# Nanobody variants against a Herbaspirillum gamma-glutamylcyclotransferase family protein

The target was a gamma-glutamylcyclotransferase family protein from Herbaspirillum.

Target sequence: MPKVFVYGSLKRGQSNAFMMEGAQFVAPARSVQCWRLVALPHYPALVREEGPCRITGEVWEVPETMMAELDRFEEVPVLYTRQEIEVELEGQEGRTADRLLMAHAYFMPTVLAAAGRELREGRWPA

Starting nanobody, numbered sequentially along the chain: QWQLVESGGGLVQAGGSLRLSCTASGFTFSELTLGWYRQTAGNEREWVALILTDGETGYADSVKGRFTISRDNAKNTVYLQMNSLKPEDTAVYYCTALDFDPERGKPRLYWGQGTPVTVSS

Every structure and binding outcome below was computed rather than measured, so each is at best a plausible estimate.

## 1. T53P and G105K

The first variant carried T53P in CDR2 and G105K in CDR3. The starting design had no reliable pose from which to read the old contacts. In terms of predicted binding, the pair was a large improvement and was carried forward.

The backbone of Lys105 hydrogen-bonded to target Asn16, while Pro53 made no lasting contact. Replacing glycine and adding proline may each have steadied a loop, but their contributions could not be separated.

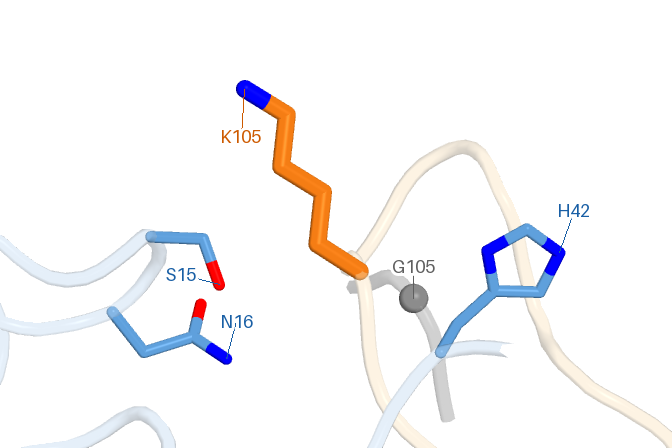
G105K, with the old residue gray, the new one orange, and target Ser15, Asn16 and His42 blue. The close-ups each come from a single predicted structure, whose polar contacts are dashed; the discussion ignores those that don't recur across predictions.

## 2. F100Y and K105G

F100Y altered a ring resting against target His42 and Tyr43, and K105G replaced the residue bonded to target Asn16. Put simply, this variant was predicted to stick much less tightly, and it was dropped.

No dependable pose emerged. Glycine may have loosened CDR3, although this variant alone could not clear the tyrosine of blame.

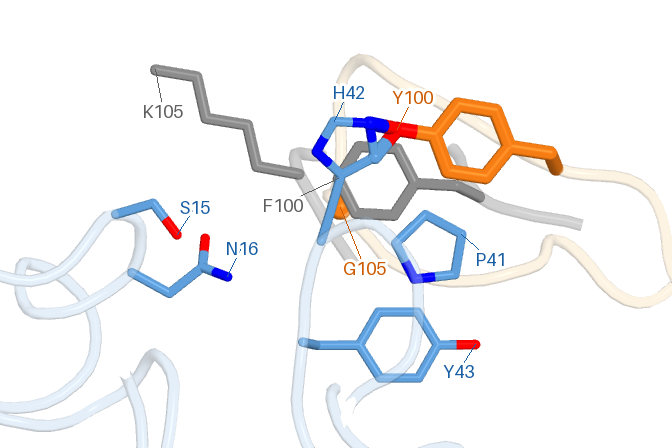
F100Y and K105G with target Asn16, His42 and Tyr43.

## 3. K106V and P107W

K106V replaced a lysine that lay against target Phe73, hydrogen-bonded to its backbone and formed a salt bridge with target Glu75. P107W replaced a proline nestled against target Tyr43, Leu79 and Tyr80. The best design so far remained the better predicted binder by a wide margin.

The variant could not be placed reliably. Valine cannot form the salt bridge, and tryptophan may have been too bulky for the proline's niche.

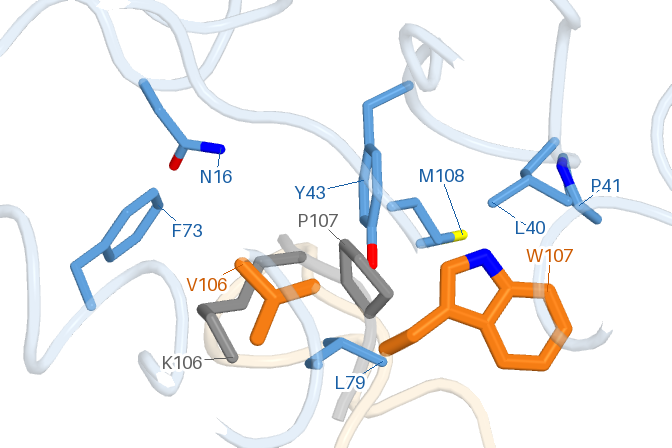
K106V and P107W with target Tyr43, Phe73 and Leu79.

## 4. R108N and L109H

R108N changed an arginine that grazed target Glu75 and Leu79, while L109H changed a leucine touching target Val78. The computed effect on binding was unfavorable, so neither was kept.

In a different pose, His109 hydrogen-bonded to target Glu75 and Asn108 had no consistent partner. Trading a hydrophobic contact for a polar one may have been a poor exchange.

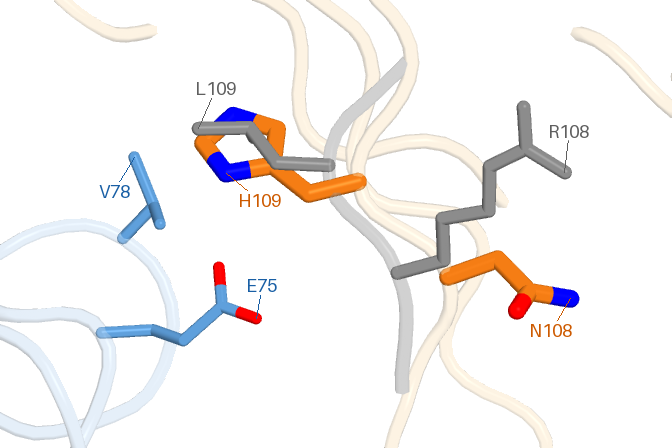
R108N and L109H with target Glu75 and Val78, the old binder overlaid on the new pose.

## 5. L50V and F100R

L50V shortened a CDR2 leucine touching target Val111 and Leu112, and F100R replaced the ring against target His42 and Tyr43. The pair was strongly unfavorable for predicted binding and was discarded.

No trustworthy pose remained. Valine may have fallen short of its partners, and arginine brought charge to a site that had held a nonpolar ring.

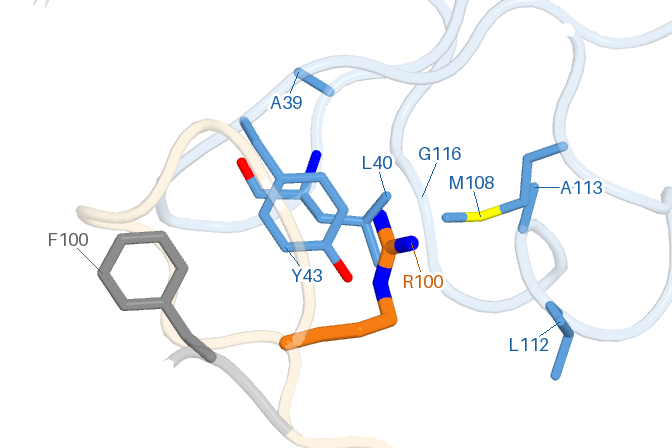
F100R overlaid on the earlier pose, with target Leu40, Tyr43 and Leu112.

## 6. L50H, F100V and R108K

L50H changed the leucine on target Val111 and Leu112, F100V the ring on target His42 and Tyr43, and R108K the arginine brushing target Glu75 and Leu79. For predicted binding, this was a long step backward, and none was retained.

The binding geometry was uncertain. Polar histidine and small valine could both have weakened hydrophobic packing.

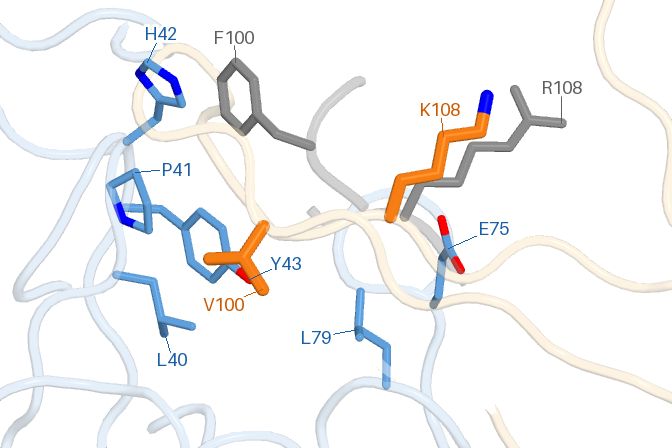
F100V and R108K overlaid on the earlier pose, with target His42, Tyr43, Glu75 and Leu79.

## 7. L98R and F100Y

L98R replaced a CDR3 leucine touching target Leu112, and F100Y added a hydroxyl to the ring beside target His42 and Tyr43. The variant was expected to hold on far less tightly and was set aside.

It found no convincing pose. Burying arginine's charge against a leucine was a plausible cost, though that mutation was not tested alone.

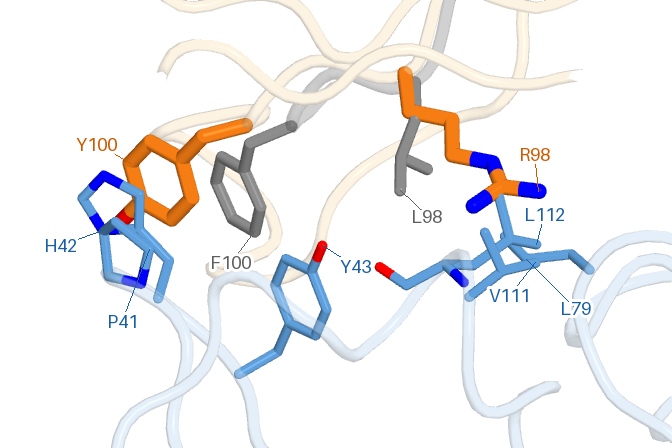
L98R and F100Y overlaid on the earlier pose, with target His42, Tyr43 and Leu112.

## 8. L52V, F100M and K106Q

L52V shortened a CDR2 leucine on target Ala114, F100M removed the ring on target His42 and Tyr43, and K106Q replaced the lysine engaging target Phe73 and Glu75. The best design so far stayed well ahead in predicted binding.

No contacts could be assigned with confidence. Shorter reach, loss of the flat ring and loss of positive charge could all have contributed.

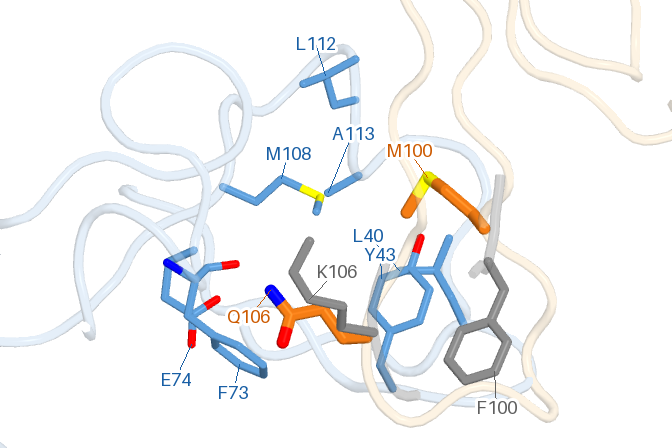
F100M and K106Q overlaid on the earlier pose, with target Tyr43, Phe73 and Leu112.

## 9. F100Y, R104L and K105R

F100Y again altered the ring on target His42 and Tyr43. R104L replaced an arginine skimming target Asn16 and Phe73, and K105R changed the residue bonded to that asparagine. The modelled effect on binding was favorable, and all three were carried forward.

Tyr100 and Leu104 kept their predecessors' contacts, showing that tyrosine was tolerated. Arg105 retained the backbone bond and added a hydrogen bond to the backbone of target Ser15, while binder Leu52 gained contact with target Ala115. These additions may explain the gain.

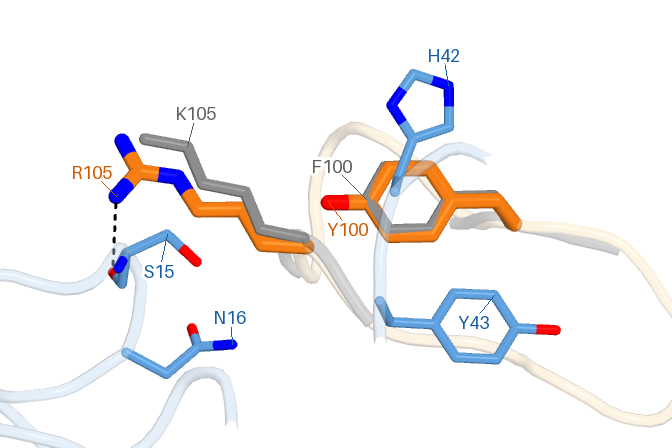
F100Y and K105R with target Ser15, Asn16, His42 and Tyr43.

## 10. L98F, Y100F and R108Y

L98F enlarged the leucine on target Leu112, Y100F trimmed the tyrosine on target His42 and Tyr43, and R108Y replaced the arginine grazing target Glu75 and Leu79. Together they were unfavorable for predicted binding and were dropped.

The pose changed: Phe98 met target Val78 and Leu112, Phe100 moved to target Leu79 and Leu112, and Tyr108 made no stable contact. The larger residue at position 98 may have encouraged this rearrangement.

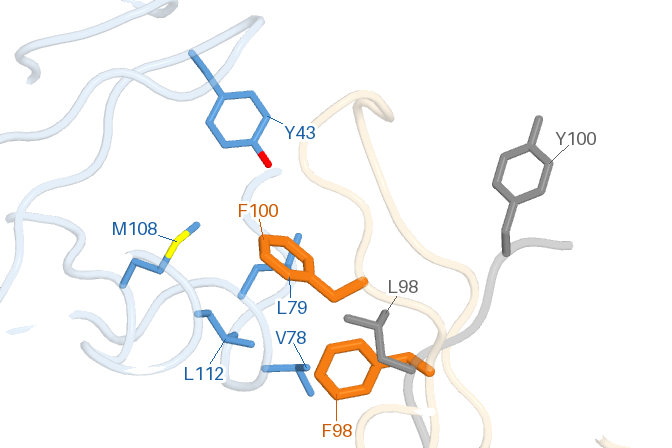
L98F and Y100F with target Val78, Leu79 and Leu112, the old binder overlaid on the new pose.

## 11. R108W and L109G

R108W and L109G replaced two lightly engaged residues, the arginine near target Glu75 and Leu79 and the leucine near target Glu75, Val78 and Leu112. In predicted binding, this was a major setback, and neither was kept.

The pose shifted, with Trp108 against target Arg72 and Glu75 and the Gly109 backbone bonded to that glutamate. Binder Leu50, Leu98 and Leu104 gained contacts, but Trp47 lost target Val111, and Leu52 lost target Ala114 and Ala115. The new contacts apparently did not repay those losses.

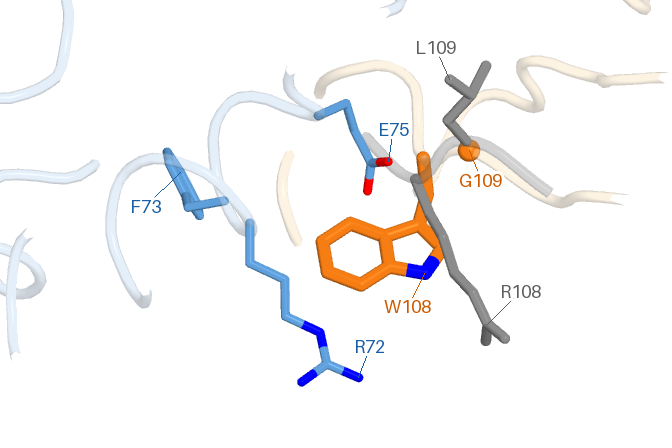
R108W and L109G with target Arg72, Phe73 and Glu75, the old binder overlaid on the new pose.

## 12. Y100F and R105P

Y100F altered the ring on target His42 and Tyr43, while R105P replaced the arginine bonded to target Ser15 and Asn16. The variant was predicted to grip much more weakly and was discarded.

Its placement was unreliable. Phenylalanine had been tolerated earlier, so proline, which restricts the backbone and lacks an amide hydrogen, was the likelier cause.

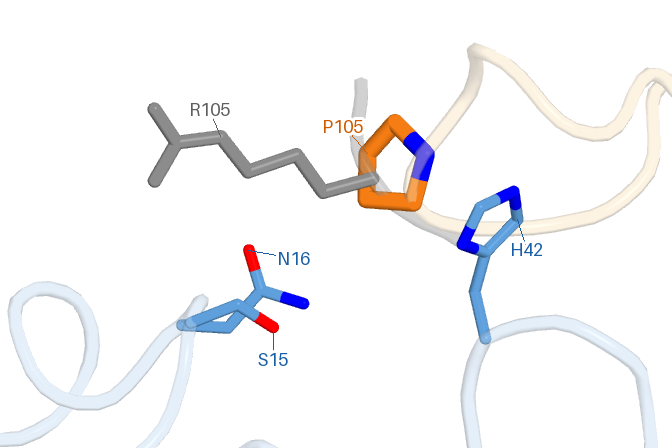
R105P with target Ser15, Asn16 and His42.

## 13. L50I and Y100N

L50I reshaped the leucine on target Val111, and Y100N removed the ring on target His42 and Tyr43. The best design so far remained by far the stronger predicted binder.

No credible pose appeared. Small, polar asparagine probably could not replace the ring's packing surface, and isoleucine's branching may also have fitted poorly.

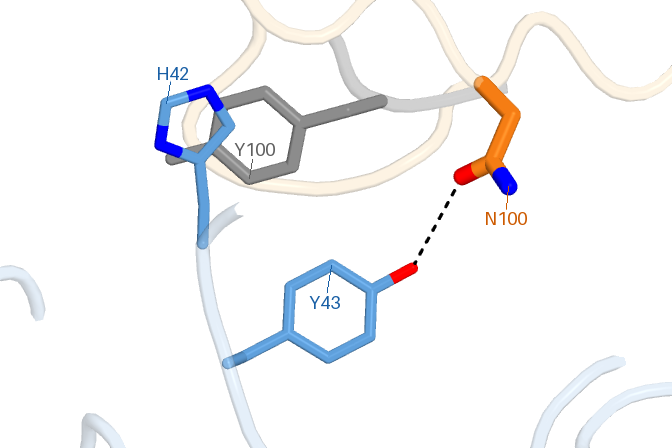
Y100N with target His42 and Tyr43.

## 14. L50W, K106M and R108E

L50W enlarged the leucine on target Val111, K106M neutralized the lysine engaging target Phe73 and Glu75, and R108E reversed the charge near target Glu75 and Leu79. The computed effect on binding was very unfavorable, so all were dropped.

The pose was unresolved. Methionine could not keep the salt bridge, and Glu108 may have repelled target Glu75.

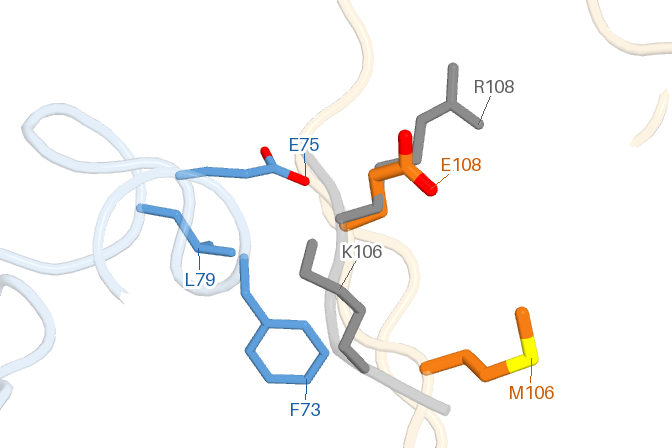
K106M and R108E overlaid on the earlier pose, with target Phe73, Glu75 and Leu79.

## 15. P107M and L109F

P107M replaced the proline against target Tyr43 and Leu79, and L109F enlarged the leucine brushing target Glu75, Val78 and Leu112. The pair was highly unfavorable for modelled binding and was not retained.

No secure pose was found. Losing proline may have relaxed a useful bend in CDR3, while phenylalanine may have added crowding.

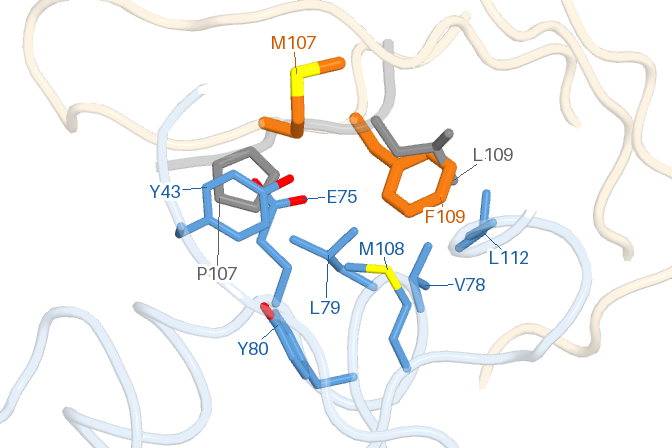
P107M and L109F with target Tyr43, Val78, Leu79 and Leu112.

## 16. G58L and R105K

G58L added a side chain at a CDR2 position without steady target contact, and R105K replaced the arginine bonded to target Ser15 and Asn16. In terms of predicted binding, this was a large improvement, and it became the best design so far.

Leu58 rested on target Val111. Lys105 kept only the backbone bond to target Asn16, so the bond to target Ser15 appeared dispensable. Binder Leu50 gained packing against target Leu112, and Leu109 against target Leu79 and Leu112. Fuller hydrophobic coverage probably helped, although neither mutation was isolated.

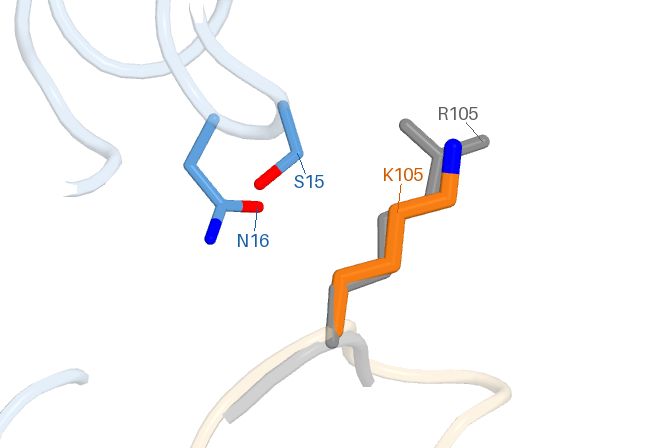
R105K with target Ser15 and Asn16.

## 17. L50W and R108H

L50W replaced the leucine on target Val111 and Leu112, and R108H the arginine skimming target Glu75 and Leu79. Put simply, the variant was expected to stick less tightly, and it was set aside.

Trp50 kept both contacts and hydrogen-bonded to the backbone of target Val111, while His108 touched and hydrogen-bonded to target Glu75. These added contacts did not explain the decline.

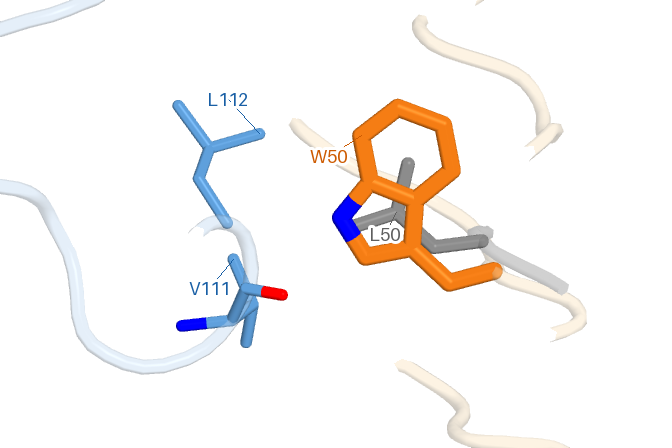
L50W with target Val111 and Leu112.

## 18. P107L and R108P

P107L replaced the proline against target Tyr43, Leu79 and Tyr80, and R108P the arginine grazing target Glu75 and Leu79. The best design so far kept a wide lead in predicted binding.

The variant had no reliable pose. Moving proline along by one residue may have distorted CDR3.

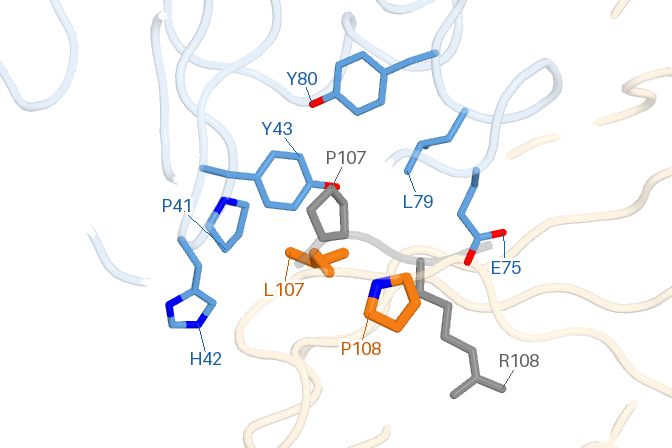
P107L and R108P with target Tyr43, Glu75, Leu79 and Tyr80.

## What this target wants from a binder

Variant 16 was the best overall, with far better predicted binding than the start and a confidently modelled interface. It carried T53P, G58L, F100Y, R104L and G105K.

Final sequence: QWQLVESGGGLVQAGGSLRLSCTASGFTFSELTLGWYRQTAGNEREWVALILPDGETLYADSVKGRFTISRDNAKNTVYLQMNSLKPEDTAVYYCTALDYDPELKKPRLYWGQGTPVTVSS

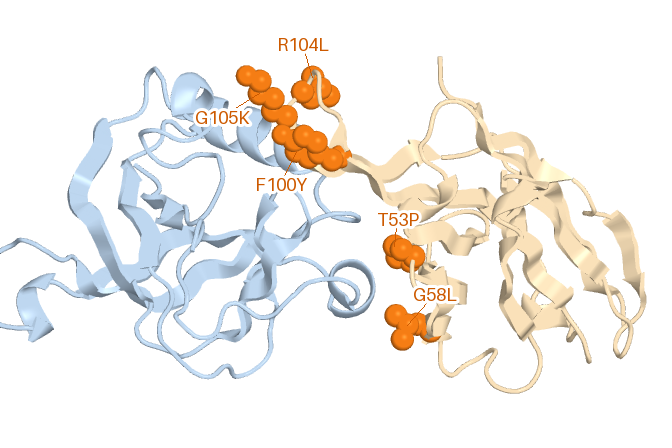
The final complex, with the target pale blue, the binder pale orange and side chains that differ from the start as orange spheres.

The predictions favored broad hydrophobic coverage. Binder Trp47, Leu50, Leu52, Leu58 and Leu98 covered the target's helical Val111, Leu112 and Ala114, while binder Tyr37, Leu109 and Trp111 gathered around target Val78.

In CDR3, they favored tyrosine or phenylalanine at position 100 against target His42 and Tyr43, and lysine or arginine at 105 with its backbone bonded to target Asn16. Lys106 supplied packing against target Phe73 and a positive charge for target Glu75, and compact Pro107 fitted against target Tyr43, Leu79 and Tyr80.

Since mutations always came in groups, the warnings are inferences. The predictions argued against glycine or proline at binder position 105, nonaromatic residues at 100, and replacing Lys106, Pro107 or the leucines at 50, 52, 98 and 109. Extra hydrogen bonds or larger side chains did not by themselves ensure better predicted binding.